Researcher: The target is a CarD family transcriptional regulator from Neglectibacter timonensis.

Target sequence: MFQLGEHVMHPQQGVCKITDRITMDAREYYVLSPLSDHKLKLYIPILSSKKIGVRVLASEAELRSLYQEAEQADTPWIADRNARFRLYDESVQNGDLLEILKLSKMLHARRKEKLLTGRDKSFLDCVSRCTLSEFNFVCSGIS

Starting minibinder: RKFRFYYRKKGKKFIFELVIKDKDGNEEDPIFFEYENDDKKDPDDDDFRKYVDLLKKLALLILAQ

Modelled complex:
Amino acid sequence: MFQLGEHVMHPQQGVCKITDRITMDAREYYVLSPLSDHKLKLYIPILSSKKIGVRVLASEAELRSLYQEAEQADTPWIADRNARFRLYDESVQNGDLLEILKLSKMLHARRKEKLLTGRDKSFLDCVSRCTLSEFNFVCSGIS
Amino acid sequence: RKFRFYYRKKGKKFIFELVIKDKDGNEEDPIFFEYENDDKKDPDDDDFRKYVDLLKKLALLILAQ
């Protein structure tokens, strides 16, 4: 259960602040305010928040350790499109930051060859923005 | 079709609603996005398109489960 004023990670928006907890039509919602877009409010059902991929922020120590681990990991290209796309969905759904960083590394290496599908590019753009948002908030104090 | 989104304008706000059905056809709790400019202008077509794309990406994420 997240608290009011807590910062959380949203898989599409990056770092968000929980600004309210409300009830609509007998359902409880978090109100999320993305740091990247002050004009936007997201109303996320509390019971679905984990399923949507909303999670606690990693600690600075955890982030630095995960980035170092991903940097050292071997990330060979996964040619099977369906296998690759499944990993994208699972990594975001589970909030598996290490897997997200490894997949991002794989995709960055491949991108120079102009062989990425639209789905590959969409995933890379989204997770790059979100992981940068988290790192900047947690490690650099930039919001 | 496993998801639909709806939108309406209410004053200076766009309100987007994402309605998703599970594997059995039951509706899950809807997700809402509320967009409001800083009291300067109504949202433009680029703002609208951006948030529609956001809702589609969120729906695909949920449906992958």

Modeller: Every structure and effect here is a prediction, and none rests on a binding measurement.

Researcher: The first round makes Y51H and L54E in the binder's helix. Y51 hydrogen-bonds to target D37 and rests on L40, while L54 grazes target Q13 and L40. What happens?

Modeller: The pair is predicted to be harmless but no help, so the starting design stays the parent. H51 only brushes D37 and L40, and E54 brushes Q12 and Q13. The tyrosine's hydrogen bond may be dispensable.

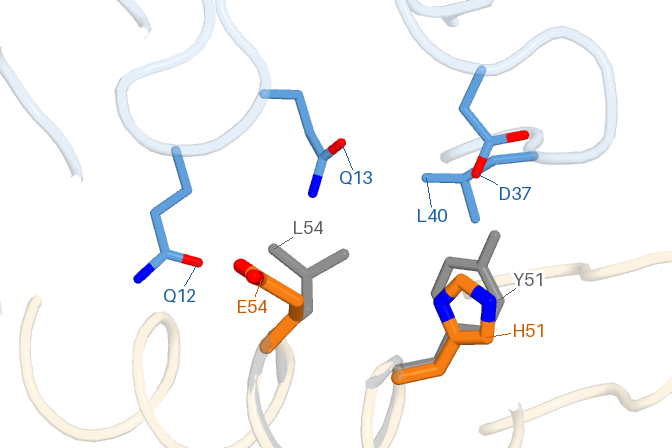
Y51H and L54E near target Q12, Q13, D37 and L40, with old side chains gray, new ones orange and target residues blue. Dashes in these pictures mark polar contacts in a single prediction; the text counts only contacts that most of the models share.

Researcher: What about Q65D? The binder's terminal glutamine hydrogen-bonds to the backbone of target K51 and touches both K51 and Q93.

Modeller: Predicted affinity falls. D65 still touches K51 and hydrogen-bonds to Q93, but the backbone bond is gone. That may be the cost, since aspartate lacks glutamine's donor amide.

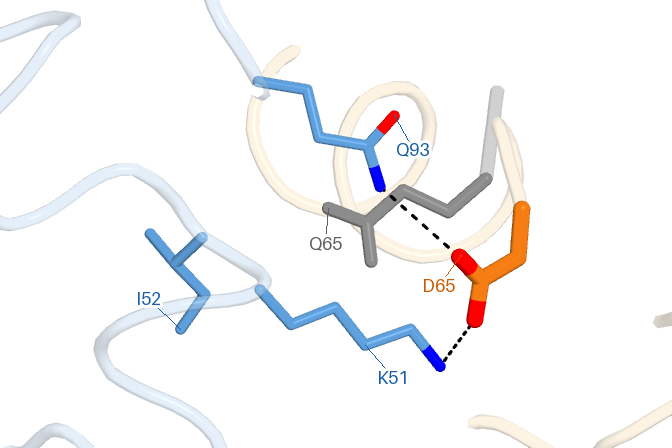
Q65D with target K51, I52 and Q93.

Researcher: And E36D? This binder strand residue pairs with target K39, backbone to backbone.

Modeller: The prediction hardly moves, and the parent stays. D36 keeps the same hydrogen bonding, which probably explains why a shorter side chain makes little difference.

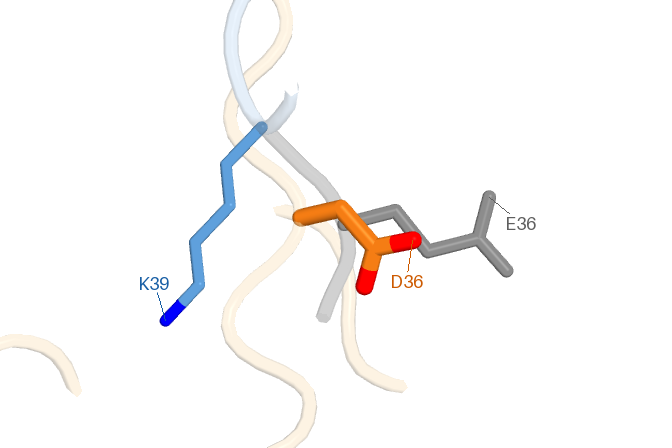
E36D beside target K39.

Researcher: Next come E34K, Y35F and L61F. E34 pairs with the backbone of target K41, and both hydrogen-bonds to and rests against Y43. Y35 lies on target K39, and L61 on target P11 and V92.

Modeller: They come out behind in the prediction. K34 loses the hydrogen bond to Y43 but keeps its other contacts, F35 only skims K39, and F61 retains the leucine's partners. Binder Q65 also stops leaning on target K51. The lost bond is a plausible cause, though any of the three could contribute.

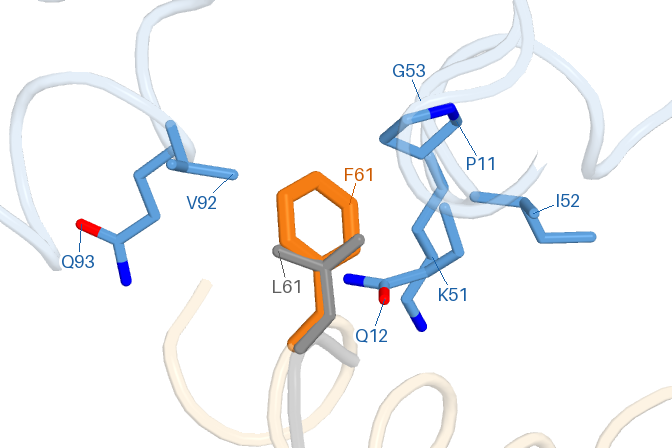
L61F with nearby target residues, including P11, I52, V92 and Q93.

Researcher: How do E27D and E28G fare in the binder's loop? E27 has no lasting target contact, and E28 forms a salt bridge with target K51.

Modeller: This design ranks better and becomes the parent. Neither new residue holds on to the target, so the salt bridge goes. Elsewhere, binder L54 gains a backbone hydrogen bond with target Q12, and binder K57 a hydrogen bond to target S122. Glycine's flexibility might let the binder settle differently, but the two mutations can't be separated.

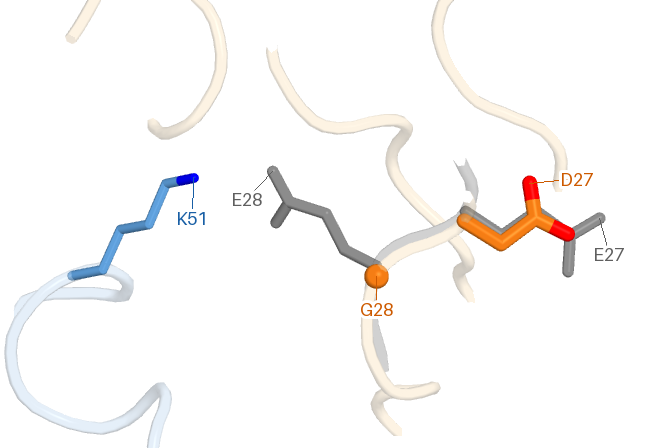
E28G and E27D with target K51.

Researcher: Now Y35R with Y51L. Y35 rests on target K39, and Y51 contacts target D37 and L40.

Modeller: Together they are predicted to weaken binding. R35 makes a salt bridge with D37, and binder D38 makes one with K39, but L51 has no stable hold on the target. The new charge pairs perhaps fail to repay the packing that the two rings provided.

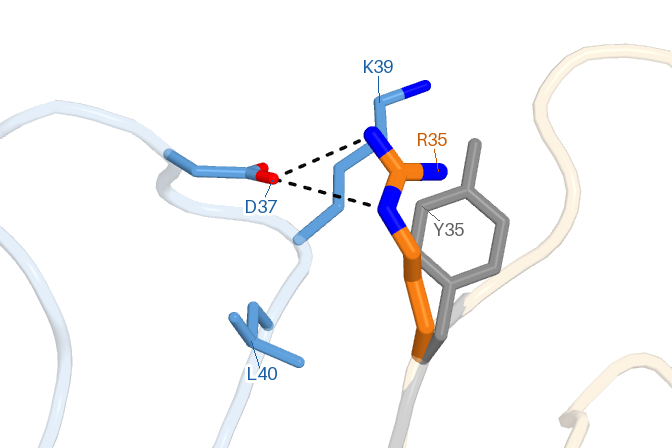
Y35R near target D37, K39 and L40.

Researcher: Take F32A, F33Y and Q65E. F32 pairs with the backbone of target Y43 and nestles against M24, Y29 and Y43. F33 covers target L40 and L42, and Q65 contacts target K51 and Q93.

Modeller: Predicted affinity falls sharply, and the binder can't be placed reliably, so there are no new contacts to read. Removing one ring and adding a hydroxyl beside leucines could both spoil nonpolar packing, but Q65E may share the blame.

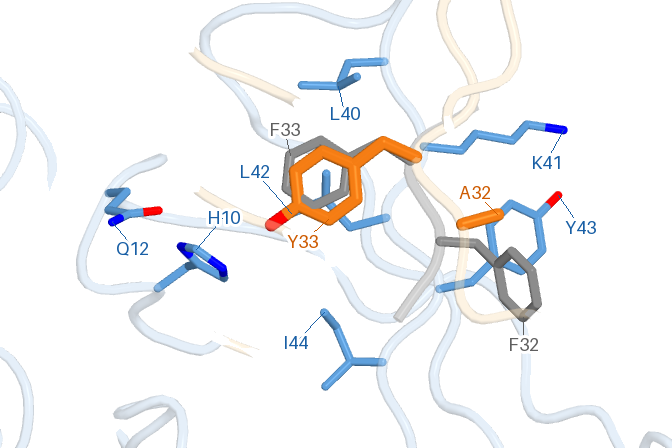
F32A and F33Y beside target residues including L40, L42, Y43 and I44.

Researcher: What does L60R do? That binder helix leucine has no regular contact with the target.

Modeller: It is predicted to be helpful, and the parent now carries it. R60 has no regular contact either, although binder D38 now touches and hydrogen-bonds to target H38. Arginine may suit an exposed helix position better than leucine, but the contacts don't really explain the gain.

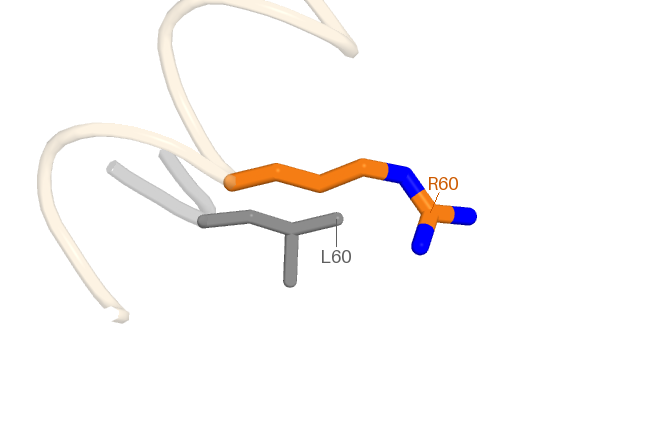
L60R, with no target residue close enough to be drawn.

Researcher: This round combines F32M, Y51W and L61M. F32 sits against target M24, Y29 and Y43. Y51 contacts target D37 and L40, and L61 touches target P11 and V92.

Modeller: The trio comes out ahead in the prediction and gives the new parent. M32 keeps the phenylalanine's contacts, including the backbone pairing. W51 rests on L40 without the bond to D37. M61 leaves P11 and lies against target I52, V92 and Q93.

Elsewhere, binder D38 trades target H38 for a salt bridge with K39, binder N37 loses its hydrogen bond to K39, and binder R60 comes near the like-charged target R119. Flexible methionines and a broad tryptophan may fit these nonpolar surfaces well, though no single mutation can take the credit.

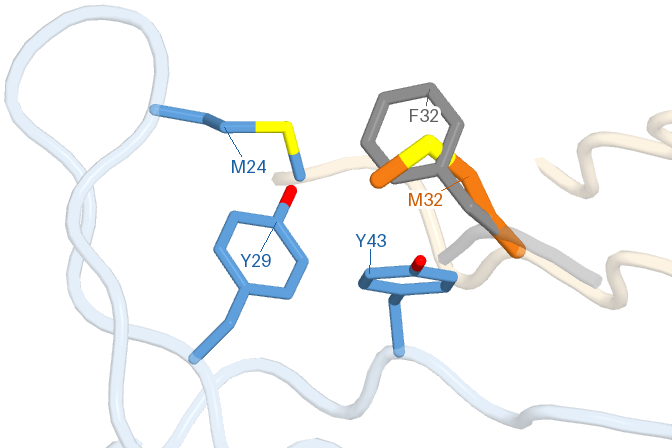
F32M against target M24, Y29 and Y43.

Researcher: What about E17K and F33A? Binder E17 makes no sustained target contact, and F33 lies over target L40 and L42.

Modeller: That ranks far worse. K17 also stays clear of the target, while A33 merely grazes L40, K41 and L42. Binder L54 loses its backbone hydrogen bond with target Q12. I suspect the space left by the ring, although the charge reversal could affect the binder's own fold.

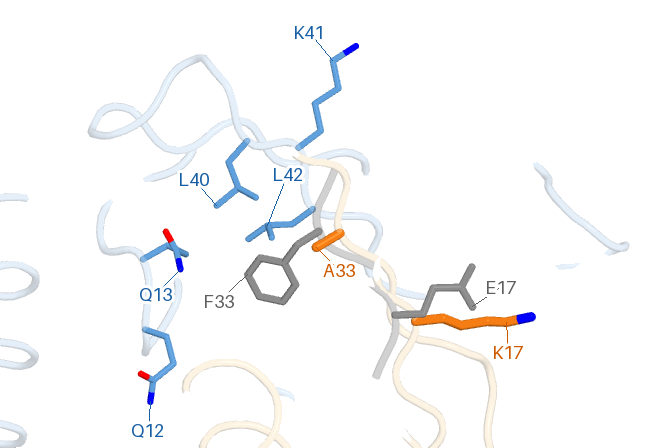
F33A and E17K, with target residues including L40, K41 and L42.

Researcher: Suppose F33A comes with I62L instead. F33 covers those same leucines, and I62 presses against target K51 and I52.

Modeller: Predicted affinity again falls a long way. A33 only skims the target strand from L40 to Y43. L62 keeps the isoleucine's partners, but binder L54 and L58 no longer rest on target Q12. Either mutation could be responsible.

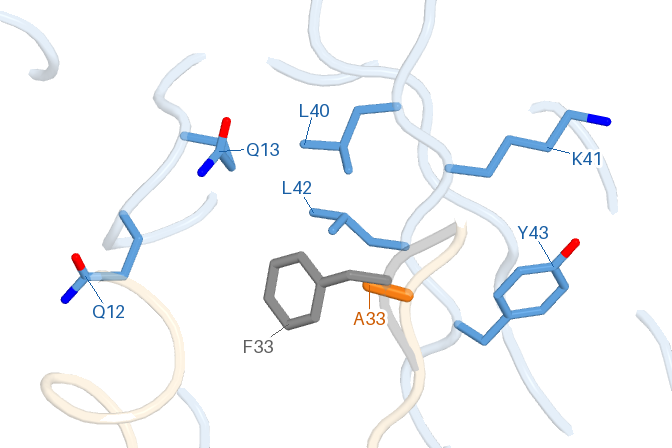
F33A near target Q12, Q13 and L40 to Y43.

Researcher: And E34T alone? The glutamate pairs with the backbone of target K41, rests on Y43 and hydrogen-bonds to it.

Modeller: It is predicted to be harmful. T34 keeps the pairing and still touches Y43, but loses the hydrogen bond to it, as lysine did. Binder D38 also loses its salt bridge with target K39, and binder M61 its contact with target I52. Threonine suits strands, but this site seems to want a longer hydrogen-bond acceptor.

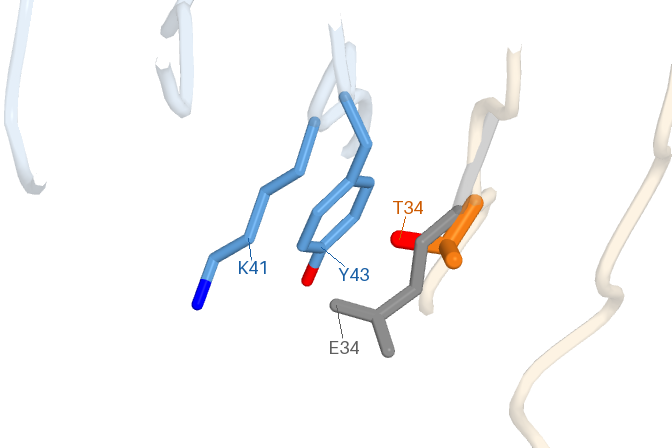
E34T beside target K41 and Y43.

Researcher: Next are D29Y, E34R and A64S. D29 touches target R27 and P45 and forms a salt bridge with R27. E34 engages target K41 and Y43, while A64 has no persistent contact in this parent.

Modeller: The design ranks much worse, and no dependable binding arrangement emerges. Removing two acids near the target's positive R27 and K41, and replacing one with arginine, could explain it, but that is an inference from the parent.

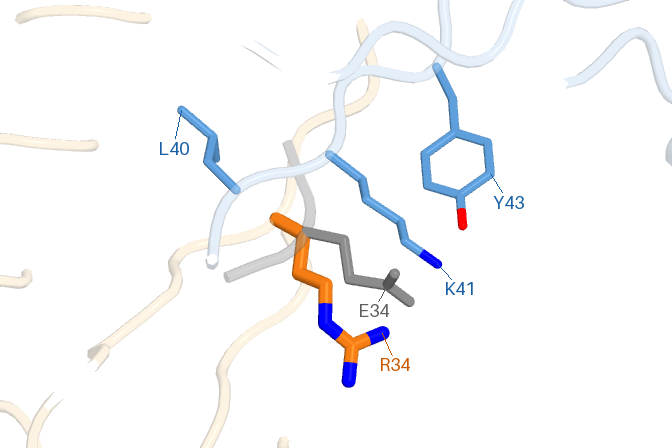
E34R near target L40, K41 and Y43, with the variant laid onto the parent's pose.

Researcher: How about I31A? This binder strand residue sits against target P45 and I52.

Modeller: It is predicted to weaken binding greatly. A31 makes only glancing contact with target Y43, P45 and I52, and binder L58 comes away from target Q12. A methyl group is probably too small to fill this hydrophobic spot.

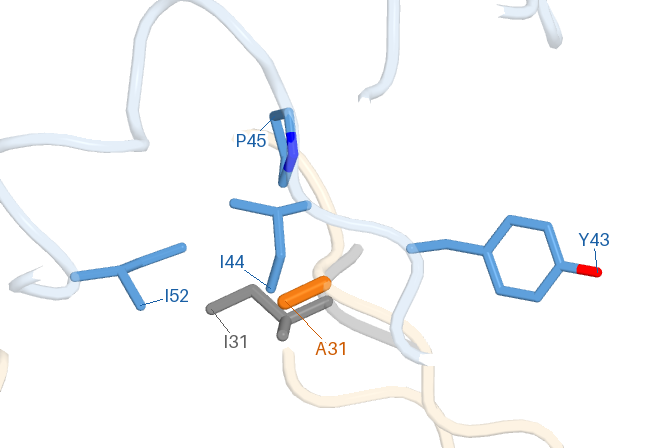
I31A with target Y43, I44, P45 and I52.

Researcher: Consider M32A with L58M. M32 lies against target M24, Y29 and Y43, and L58 against target Q12.

Modeller: They come out far behind in the prediction. A32 keeps its backbone pairing and contact with Y43 but no longer reaches M24 or Y29. M58 shifts to target H10 and I52. Binder K57 gains contact with Q12, but W51 leaves L40, D38 loses its salt bridge, and L54 loses its bond with Q12. Both designs with alanine at 32 fare badly, suggesting that bulk matters there, though neither isolates it.

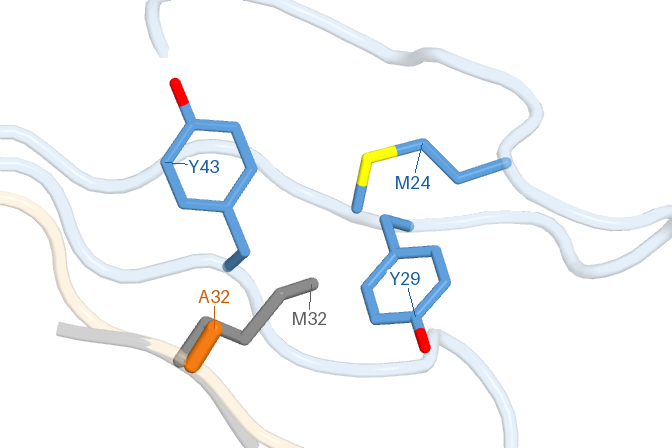
M32A with target M24, Y29 and Y43.

Researcher: What does I62L do by itself? The isoleucine contacts target K51 and I52.

Modeller: Predicted affinity falls steeply. L62 touches the same residues, yet binder L54 and L58 again lose their packing against target Q12. Moving the side chain's branch may alter how the helix sits. Since this mutation is so costly alone, its earlier pairing with F33A says little about position 33.

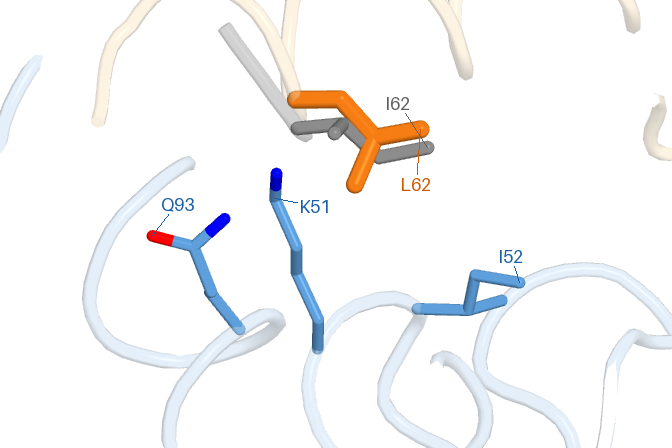
I62L near target K51, I52 and Q93.

Researcher: Then P30D, L58F and A64V. P30 makes a backbone hydrogen bond with target Y29, L58 leans on target Q12, and A64 has no consistent contact.

Modeller: The combination is predicted to be very harmful, leaving the binder's position uncertain. Losing proline could loosen the loop, or phenylalanine could crowd the helix, but there are no reliable contacts to settle it.

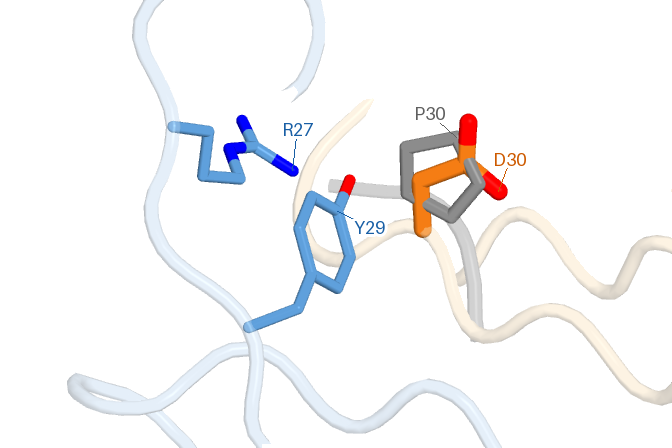
P30D beside target R27 and Y29.

Researcher: Which design is best overall?

Modeller: The parent from round nine, carrying E27D, E28G, F32M, Y51W, L60R and L61M. It ranks far better than the start, and its interface is predicted with confidence.

Final sequence: RKFRFYYRKKGKKFIFELVIKDKDGNDGDPIMFEYENDDKKDPDDDDFRKWVDLLKKLARMILAQ

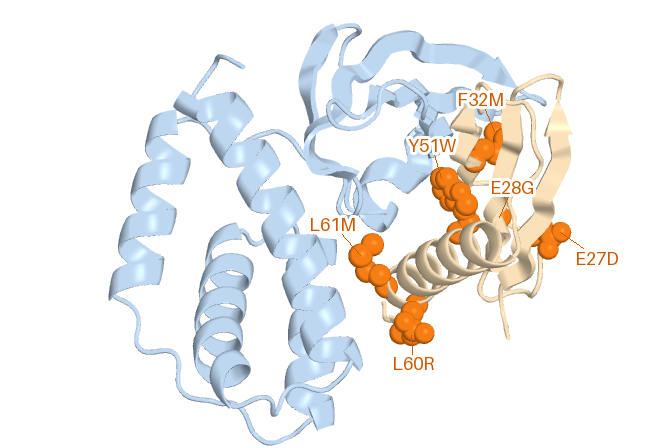
The whole final complex, with the target pale blue, the binder pale orange and side chains that differ from the start as orange spheres.

Researcher: So what does this target want from a binder?

Modeller: The predictions favor a strand whose positions 32, 34 and 36 pair with the backbone of target Y43, K41 and K39. That strand should carry sizeable hydrophobic side chains: isoleucine at 31 against target P45 and I52, methionine or phenylalanine at 32 against M24, Y29 and Y43, and probably phenylalanine at 33 over L40 and L42. Glutamate at 34 supplies a hydrogen bond to Y43, while either acid serves at 36.

On the binder's helix, they favor isoleucine specifically at 62, beside target K51 and I52, and arginine over leucine at 60. Glutamine beats aspartate at the terminal position 65. The best design also has W51 on target L40, M61 on I52, V92 and Q93, and L54 and L58 on Q12, though their individual worth is less certain.

The predictions argue against trimming the strand's hydrophobic residues to alanine, giving up E34, or treating leucine and isoleucine as interchangeable. Salt bridges alone are a poor guide, since one design improves while losing one and another declines while gaining them.